Q: The target is a bacterial rRNA methyltransferase.

Target sequence: MPEPSVAQVVAGARTVAVLEGVNDHENLGSIFRNAAGLSVDAVVFGTGCADPLYRRAVRVSMGHALLVPYARAADWPTELMTLKESGFRLLAMTPHGNACKLPEAIAAVSHERIALLVGAEGPGLTAAALWISDVRVRIPMSRGTDSLNVATAAALAFYERTRSGHHIGPGT

Starting minibinder: MSFYEKLYKELGGPKNAIKILKAVDRNNPERLEEIKRELEERKDDEEAFLKVFKKAVDEKEKQ

The predicted pose of the binder on its target:
């Protein structure tokens, strides 16, 4: 069966997770499980995500992964520009101190469709992903620690999004 | 390596560099079109191209 396009899986989506460089099976499985549980409408795979390994991670999270549509970007980083042009606000998760704090960033876009970008552990999101994004977003940390496990960071962003009451509005 | 150098390397050449400026910078459409034109004219001279590209990246980063 051919894989669906990014355009196909994000049509009608309000919250999308975009993964760049996520090549660990457990992290992928956890992200999919949390995406399903926290109302993420689709997952987009960018460059550097493990192809045959992500299938094993999907199998570990089987019931939840089957409920969340996903697609691989055909061209990167240009797919990020396409998402932006399609009406998504791109929020790039990063530990950088100049980034907007997660609650404030989500509140500012609560009524919009958003793509939450999550990068590799270690290097994080690429310069291109950060530059194309609309908002750089950090999770406030109490002791100067500036990295979380990637699946944990994603889950916090997904949860904050659900808390914001995101929707187009009543009766639309 | 500077932010603009990382960005250009990740894009893999002048075609994508010009393309992403079109998609992400709408604050001054006349200025944006001028920059795109200058980049197009210089896409066969990497040093000259990167000089213009760096300026455009820096302008967006200040916003």
């Amino acid at each position: 069966m051919p894989e669906p396009s990014v355009a196909q899986v994000v049509a009608g989506a309000r919250t999308v997770a975009v993964l760049e460089g996520v090549n660990d099976h457990e992290n992928l499985g956890s992200i999919f499980r949390n995406a399903a549980g926290l109302s993420v409408d689709a997952v987009v795979f960018g460059t550097g995500c493990a192809d045959p390994l992500y299938r094993r991670a999907v199998r570990v999270s089987m019931g939840h992964a089957l409920l969340v549509p996903y697609a691989r970007a055909a061209d990167w980083p240009t797919e990020l520009m396409t998402l932006k042009e399609s009406g998504f606000r791109l929020l790039a998760m990063t530990p950088h101190g100049n980034a907007c704090k997660l609650p404030e960033a989500i509140a500012a876009v609560s009524h919009e469709r958003i793509a939450l970008l999550v990068g590799a552990e270690g290097p994080g999101l690429t310069a291109a992903a950060l530059w194309i994004s609309d908002v750089r977003v950090r999770i406030p940390m109490s002791r100067g620690t500036d990295s979380l496990n990637v699946a944990t960071a994603a889950a916090l962003a997904f949860y904050e999004r659900t808390r914001s009451g995101h929707h187009i509005g009543p009766g639309t | 390596m500077s932010f603009y150098e990382k960005l250009y390397k990740e894009l893999g050449g002048p075609k994508n560099a010009i393309k992403i400026l079109k998609a992400v910078d709408r604050n001054n459409p006349e200025r944006l079109e001028e920059i795109k034109r200058e980049l197009e004219e210089r896409k066969d001279d990497e040093e000259a191209f990167l000089k213009v590209f760096k300026k455009a990246v820096d302008e967006k980063e200040k916003q």

A: All structures and effects discussed here come from computation, not from experiment.

Q: Suppose the binder gets K6->A and E61->L. K6 in helix 1 grazes target A127, while E61 in helix 4 touches target W131 and forms a salt bridge with R136. What happens to binding?

A: It would likely weaken greatly. No reliable bound structure emerges, though losing the salt bridge is a plausible cause.

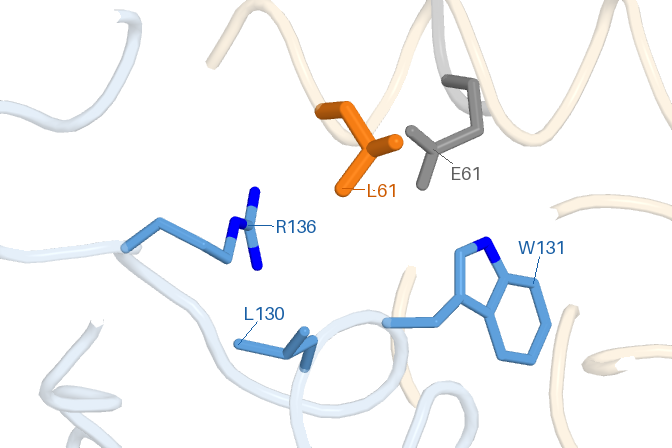
E61->L near target W131 and R136, with the old side chain gray, the new one orange and target residues blue. Each close-up shows one of several predicted models, with close polar atoms joined by dashes; the discussion ignores those that don't recur across predictions.

Q: Characterise K19->L, V24->Y and K60->Y. In helix 2, K19 touches target T78 and V24 touches W131. K60 in helix 4 lies against that tryptophan and hydrogen-bonds to its backbone.

A: Unfavourable: predicted binding suffers, and the binder's placement is uncertain. Two added rings may crowd target W131.

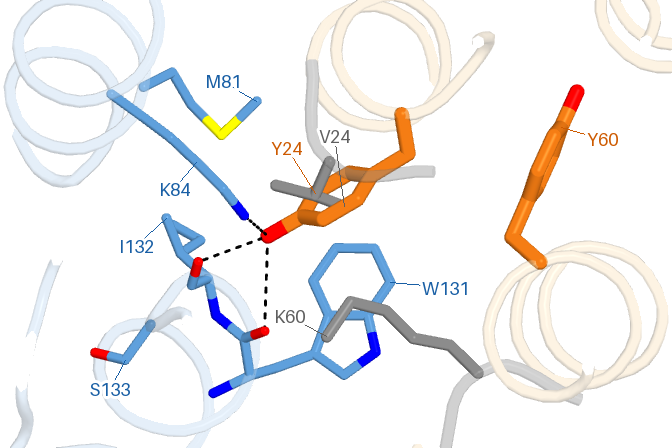
V24->Y and K60->Y near target M81, K84 and W131.

Q: Classify K6->E, V24->E and E61->R: enhancing, neutral or detrimental? The originals meet target A127, W131 and R136, respectively.

A: Strongly detrimental in the prediction, with no dependable complex. Glutamate probably suits the target's tryptophan ring poorly, and binder R61 could repel target R136.

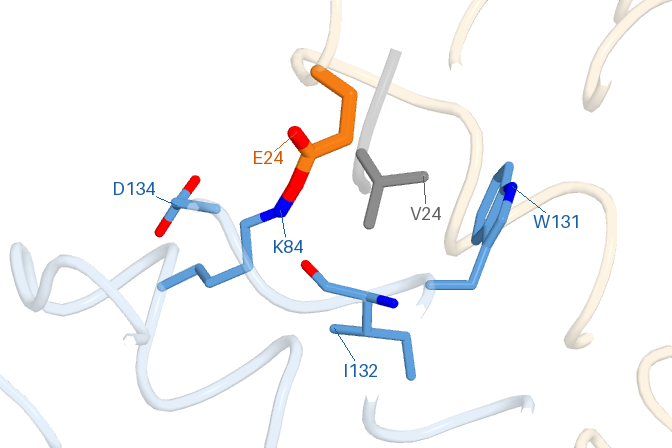
V24->E near target K84, W131 and I132.

Q: Could A23->K with E61->R give a tighter hold? A23 in helix 2 rests against target M81, and E61 pairs with target R136.

A: No, a looser hold is expected. The geometry is unresolved, but the charge reversal would again forfeit the salt bridge.

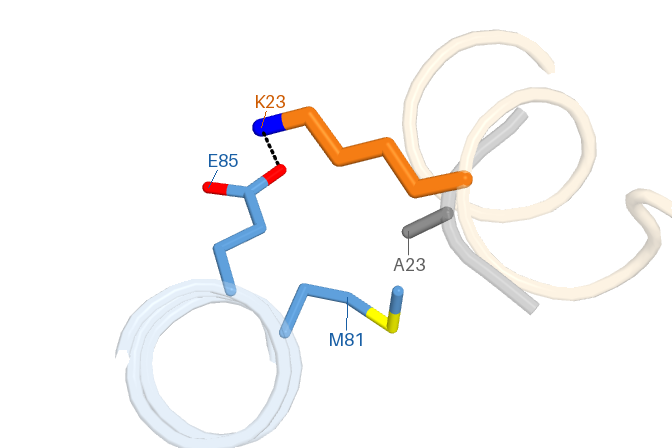
A23->K near target M81 and E85.

Q: I'm deciding whether to order I20->T with A56->Y. I20 in helix 2 touches target M81 and W131; A56 in helix 4 has no consistent partner. Better or worse?

A: Much better; predicted binding improves, and this variant becomes the parent. T20 keeps both contacts, reaches target I132 and hydrogen-bonds to W131, which binder Y56 also touches. The backbone of binder A23 bonds to target K84, although binder R26 nears the target's like-charged K84 and R89. A hydroxyl and an aromatic ring plausibly complement the tryptophan, but their contributions cannot be separated.

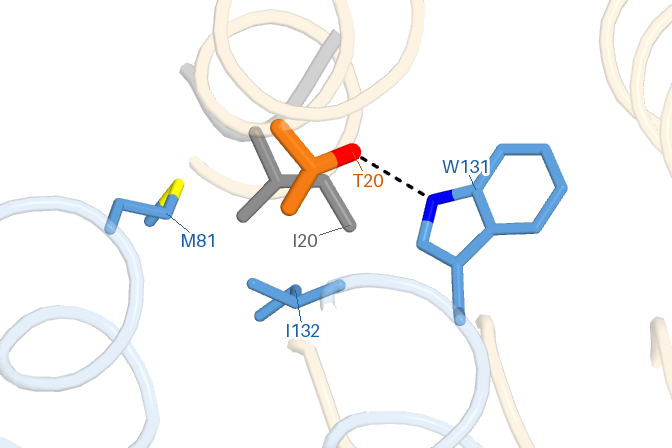
I20->T near target M81, W131 and I132.

Q: Would it bind better or worse after T20->L, K22->R and V24->W, all in helix 2? T20 bonds to target W131, V24 leans on it, and K22 has no regular contact.

A: Worse, the prediction suggests. R22 touches target M81 and pairs with E85, and W24 still meets target W131, but L20 retains only target M81. Losing position 20's hold on the tryptophan may outweigh the new salt bridge.

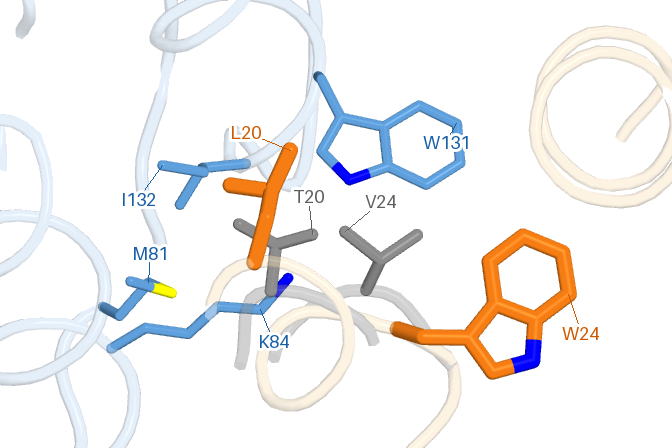
T20->L and V24->W near target M81, W131 and I132.

Q: Suppose N16->Q, T20->F and D25->E are introduced. N16 in helix 2 brushes target T78, T20 contacts target M81, W131 and I132, and loop residue D25 has no lasting partner. What happens?

A: Binding would likely improve, making this the parent. F20 gives up the hydrogen bond but lies against target P77, A128, W131 and I132, while Q16 and E25 make no stable contact. Binder L21 now reaches target W131, and binder V24 reaches target M81. Broader nonpolar packing may explain the gain.

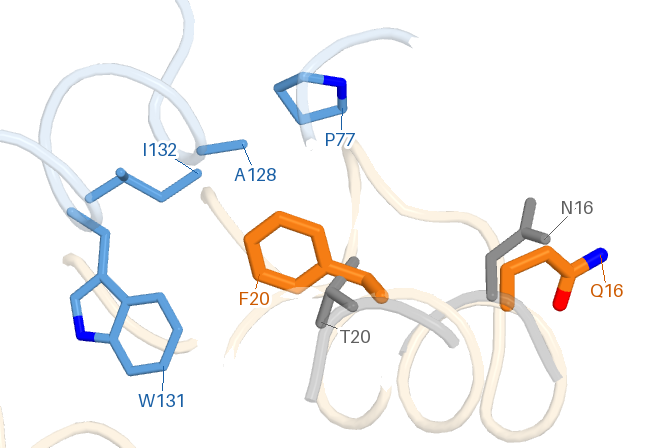
T20->F and N16->Q, with target P77, A128, W131 and I132.

Q: Characterise L7->H, V24->E and K60->R. L7 in helix 1 covers target A127, A128 and W131; V24 meets target M81, W131 and I132; K60 also touches the tryptophan.

A: Very unfavourable: modelled binding suffers badly, leaving no trustworthy arrangement. Polar replacements for leucine and valine probably suit this hydrophobic patch poorly.

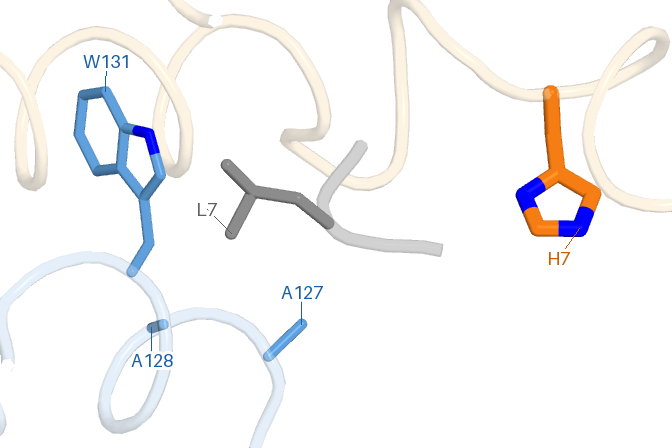
L7->H near target A127, A128 and W131.

Q: How would you classify A23->N with V24->F? Here A23 touches target T78, and V24 sits among target M81, W131 and I132.

A: Severely detrimental to predicted affinity. With no credible complex to inspect, one guess is that phenylalanine is too bulky for valine's place, though asparagine could also contribute.

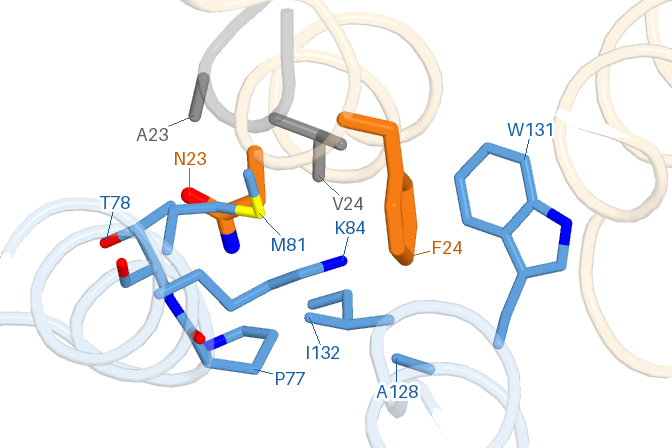
V24->F and A23->N near target T78, M81, W131 and I132.

Q: Could F20->L, L50->V and E61->L tighten the hold? F20 spans target P77, A128, W131 and I132; L50 in helix 4 has no persistent contact; E61 meets target W131 and R136.

A: No, a far looser hold is predicted, without a settled binding position. Removing both the ring and the salt bridge may be responsible.

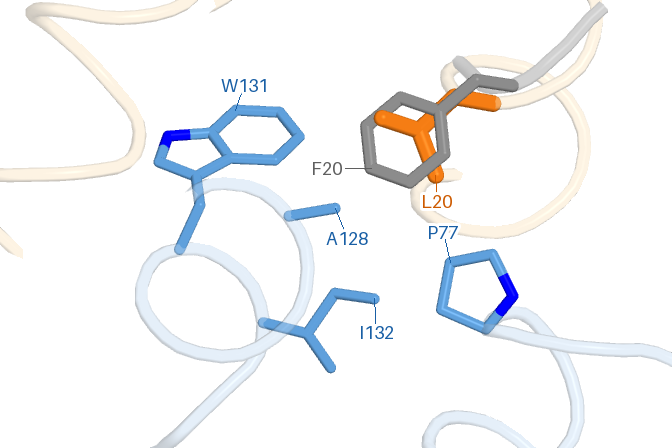
F20->L near target P77, A128, W131 and I132.

Q: Would F3->Y, V57->I and K60->W be a better or worse order than the parent? F3 in helix 1 touches target A127, L130, W131 and R136; V57 and K60 meet the tryptophan from helix 4.

A: Much worse; computed binding drops, and the binder cannot be reliably placed. All three side chains grow, possibly overfilling the space around target W131.

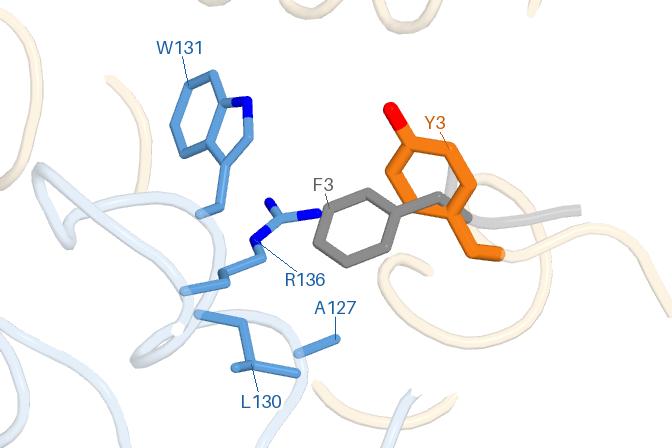
F3->Y near target A127, L130, W131 and R136.

Q: Would binding be better or worse after F20->T, A23->L and E25->D? F20 covers the patch around target W131, A23 touches target T78, and E25 lacks a steady partner.

A: Better, as modelled, so this becomes the parent. T20 again hydrogen-bonds to target W131. L23 lies across target M81, K84 and E85, its backbone bonding to K84. Binder Q16 now bonds to target T78, and binder K22 pairs with target E85. These gains apparently outweigh some lost packing at binder positions 20, 21 and 24.

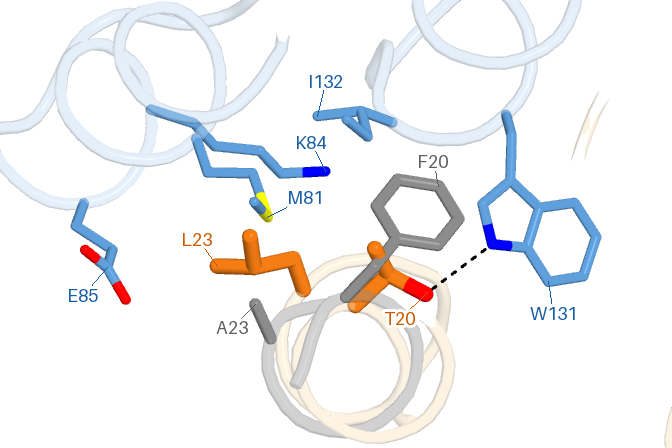
F20->T and A23->L near target M81, K84, E85 and W131.

Q: Suppose E10->D, L11->Y and E61->D go in. In helix 1, E10 touches target T126 and bonds to the backbone of A127 and A128, while L11 skims target P77 and A128. E61 pairs with target R136. What happens?

A: Binding would probably weaken sharply, and no convincing complex is predicted. The shorter acids may reach their partners less well, or tyrosine may crowd the interface.

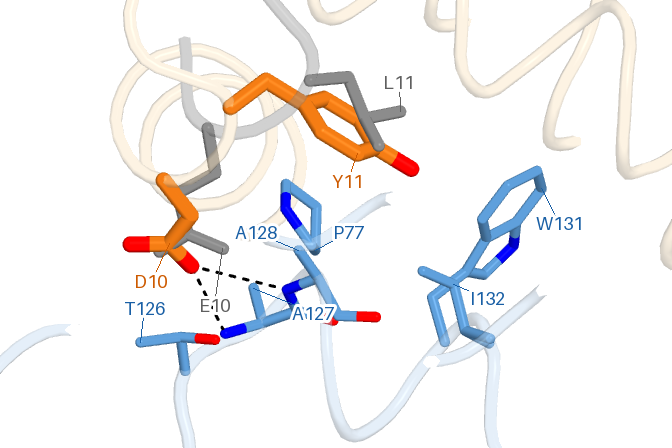
E10->D and L11->Y near target P77, T126, A127 and A128.

Q: Characterise T20->I, K22->R and Y56->A. T20 bonds to target W131, Y56 rests against it, and K22 pairs with target E85.

A: Highly unfavourable: predicted binding suffers. R22 keeps the salt bridge, and I20 touches target M81, W131 and I132 without the hydrogen bond. A56 loses contact, and binder Q16 loses its bond to target T78. This supports the inference that T20 and Y56, taken together, matter.

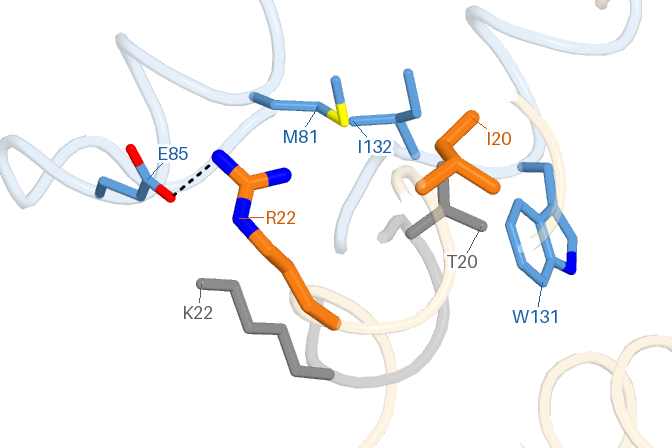
T20->I and K22->R near target M81, E85 and W131.

Q: Classify K22->R, L23->G and E61->A. K22 and E61 pair with target E85 and R136, and L23 covers target M81, K84 and E85.

A: Heavily detrimental to computed affinity. Both salt bridges vanish, G23 only grazes target K84 and D134, and binder F3 and T20 stop packing against target W131. Glycine removes leucine's nonpolar surface and may loosen the helix too.

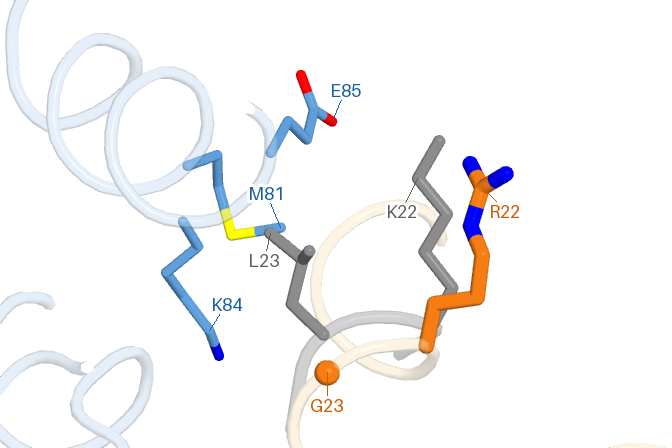
L23->G and K22->R near target M81, K84 and E85.

Q: Could E10->D with K60->R give a tighter hold? E10 touches target T126 and A127 and bonds to the backbone of A127 and A128; K60 lies against target W131.

A: No, a looser hold is predicted. D10 keeps both bonds but shifts its packing to target A128, and R60 still meets the tryptophan. These small changes do not clearly explain the loss.

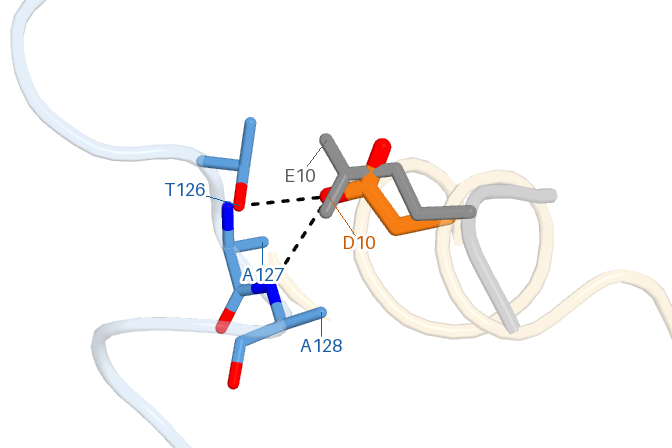
E10->D near target T126, A127 and A128.

Q: Which design is best overall?

A: The parent carrying N16->Q, I20->T, A23->L and A56->Y relative to the start. It has a confidently modelled interface and is predicted to bind far better than the starting binder.

Its sequence: MSFYEKLYKELGGPKQAIKTLKLVDRNNPERLEEIKRELEERKDDEEAFLKVFKKYVDEKEKQ

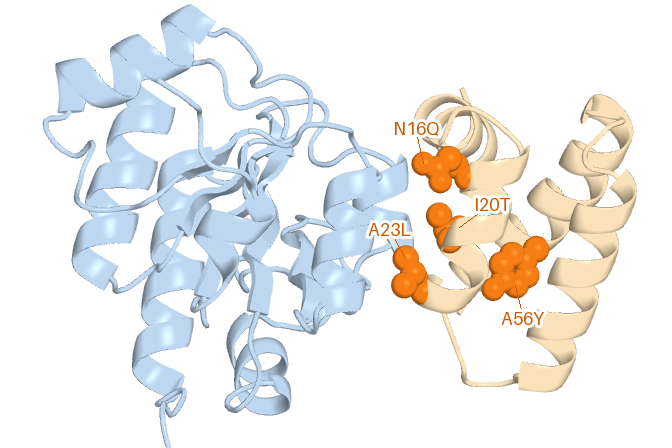
The whole complex, with the target pale blue, the binder pale orange and side chains that differ from the start as orange spheres.

Q: What does this target want from a binder?

A: The predictions favour surrounding target W131 with nonpolar surface from binder F3, L7, V24, Y56, V57 and the stem of K60. At binder position 20, both hydrogen-bonding threonine and broadly packing phenylalanine appear in improved variants. The best combines threonine with L23, which covers the target helix around M81.

Polar contacts complete the interface: binder E10 to the target backbone at A127 and A128, binder Q16 to target T78, and binder K22 and E61 to target E85 and R136.

The predictions discourage charge or aromatic bulk at binder position 24, leucine at 20, larger residues at 60, shortening E10 and replacing E61. Every variant combines substitutions, so each single-position preference remains an inference.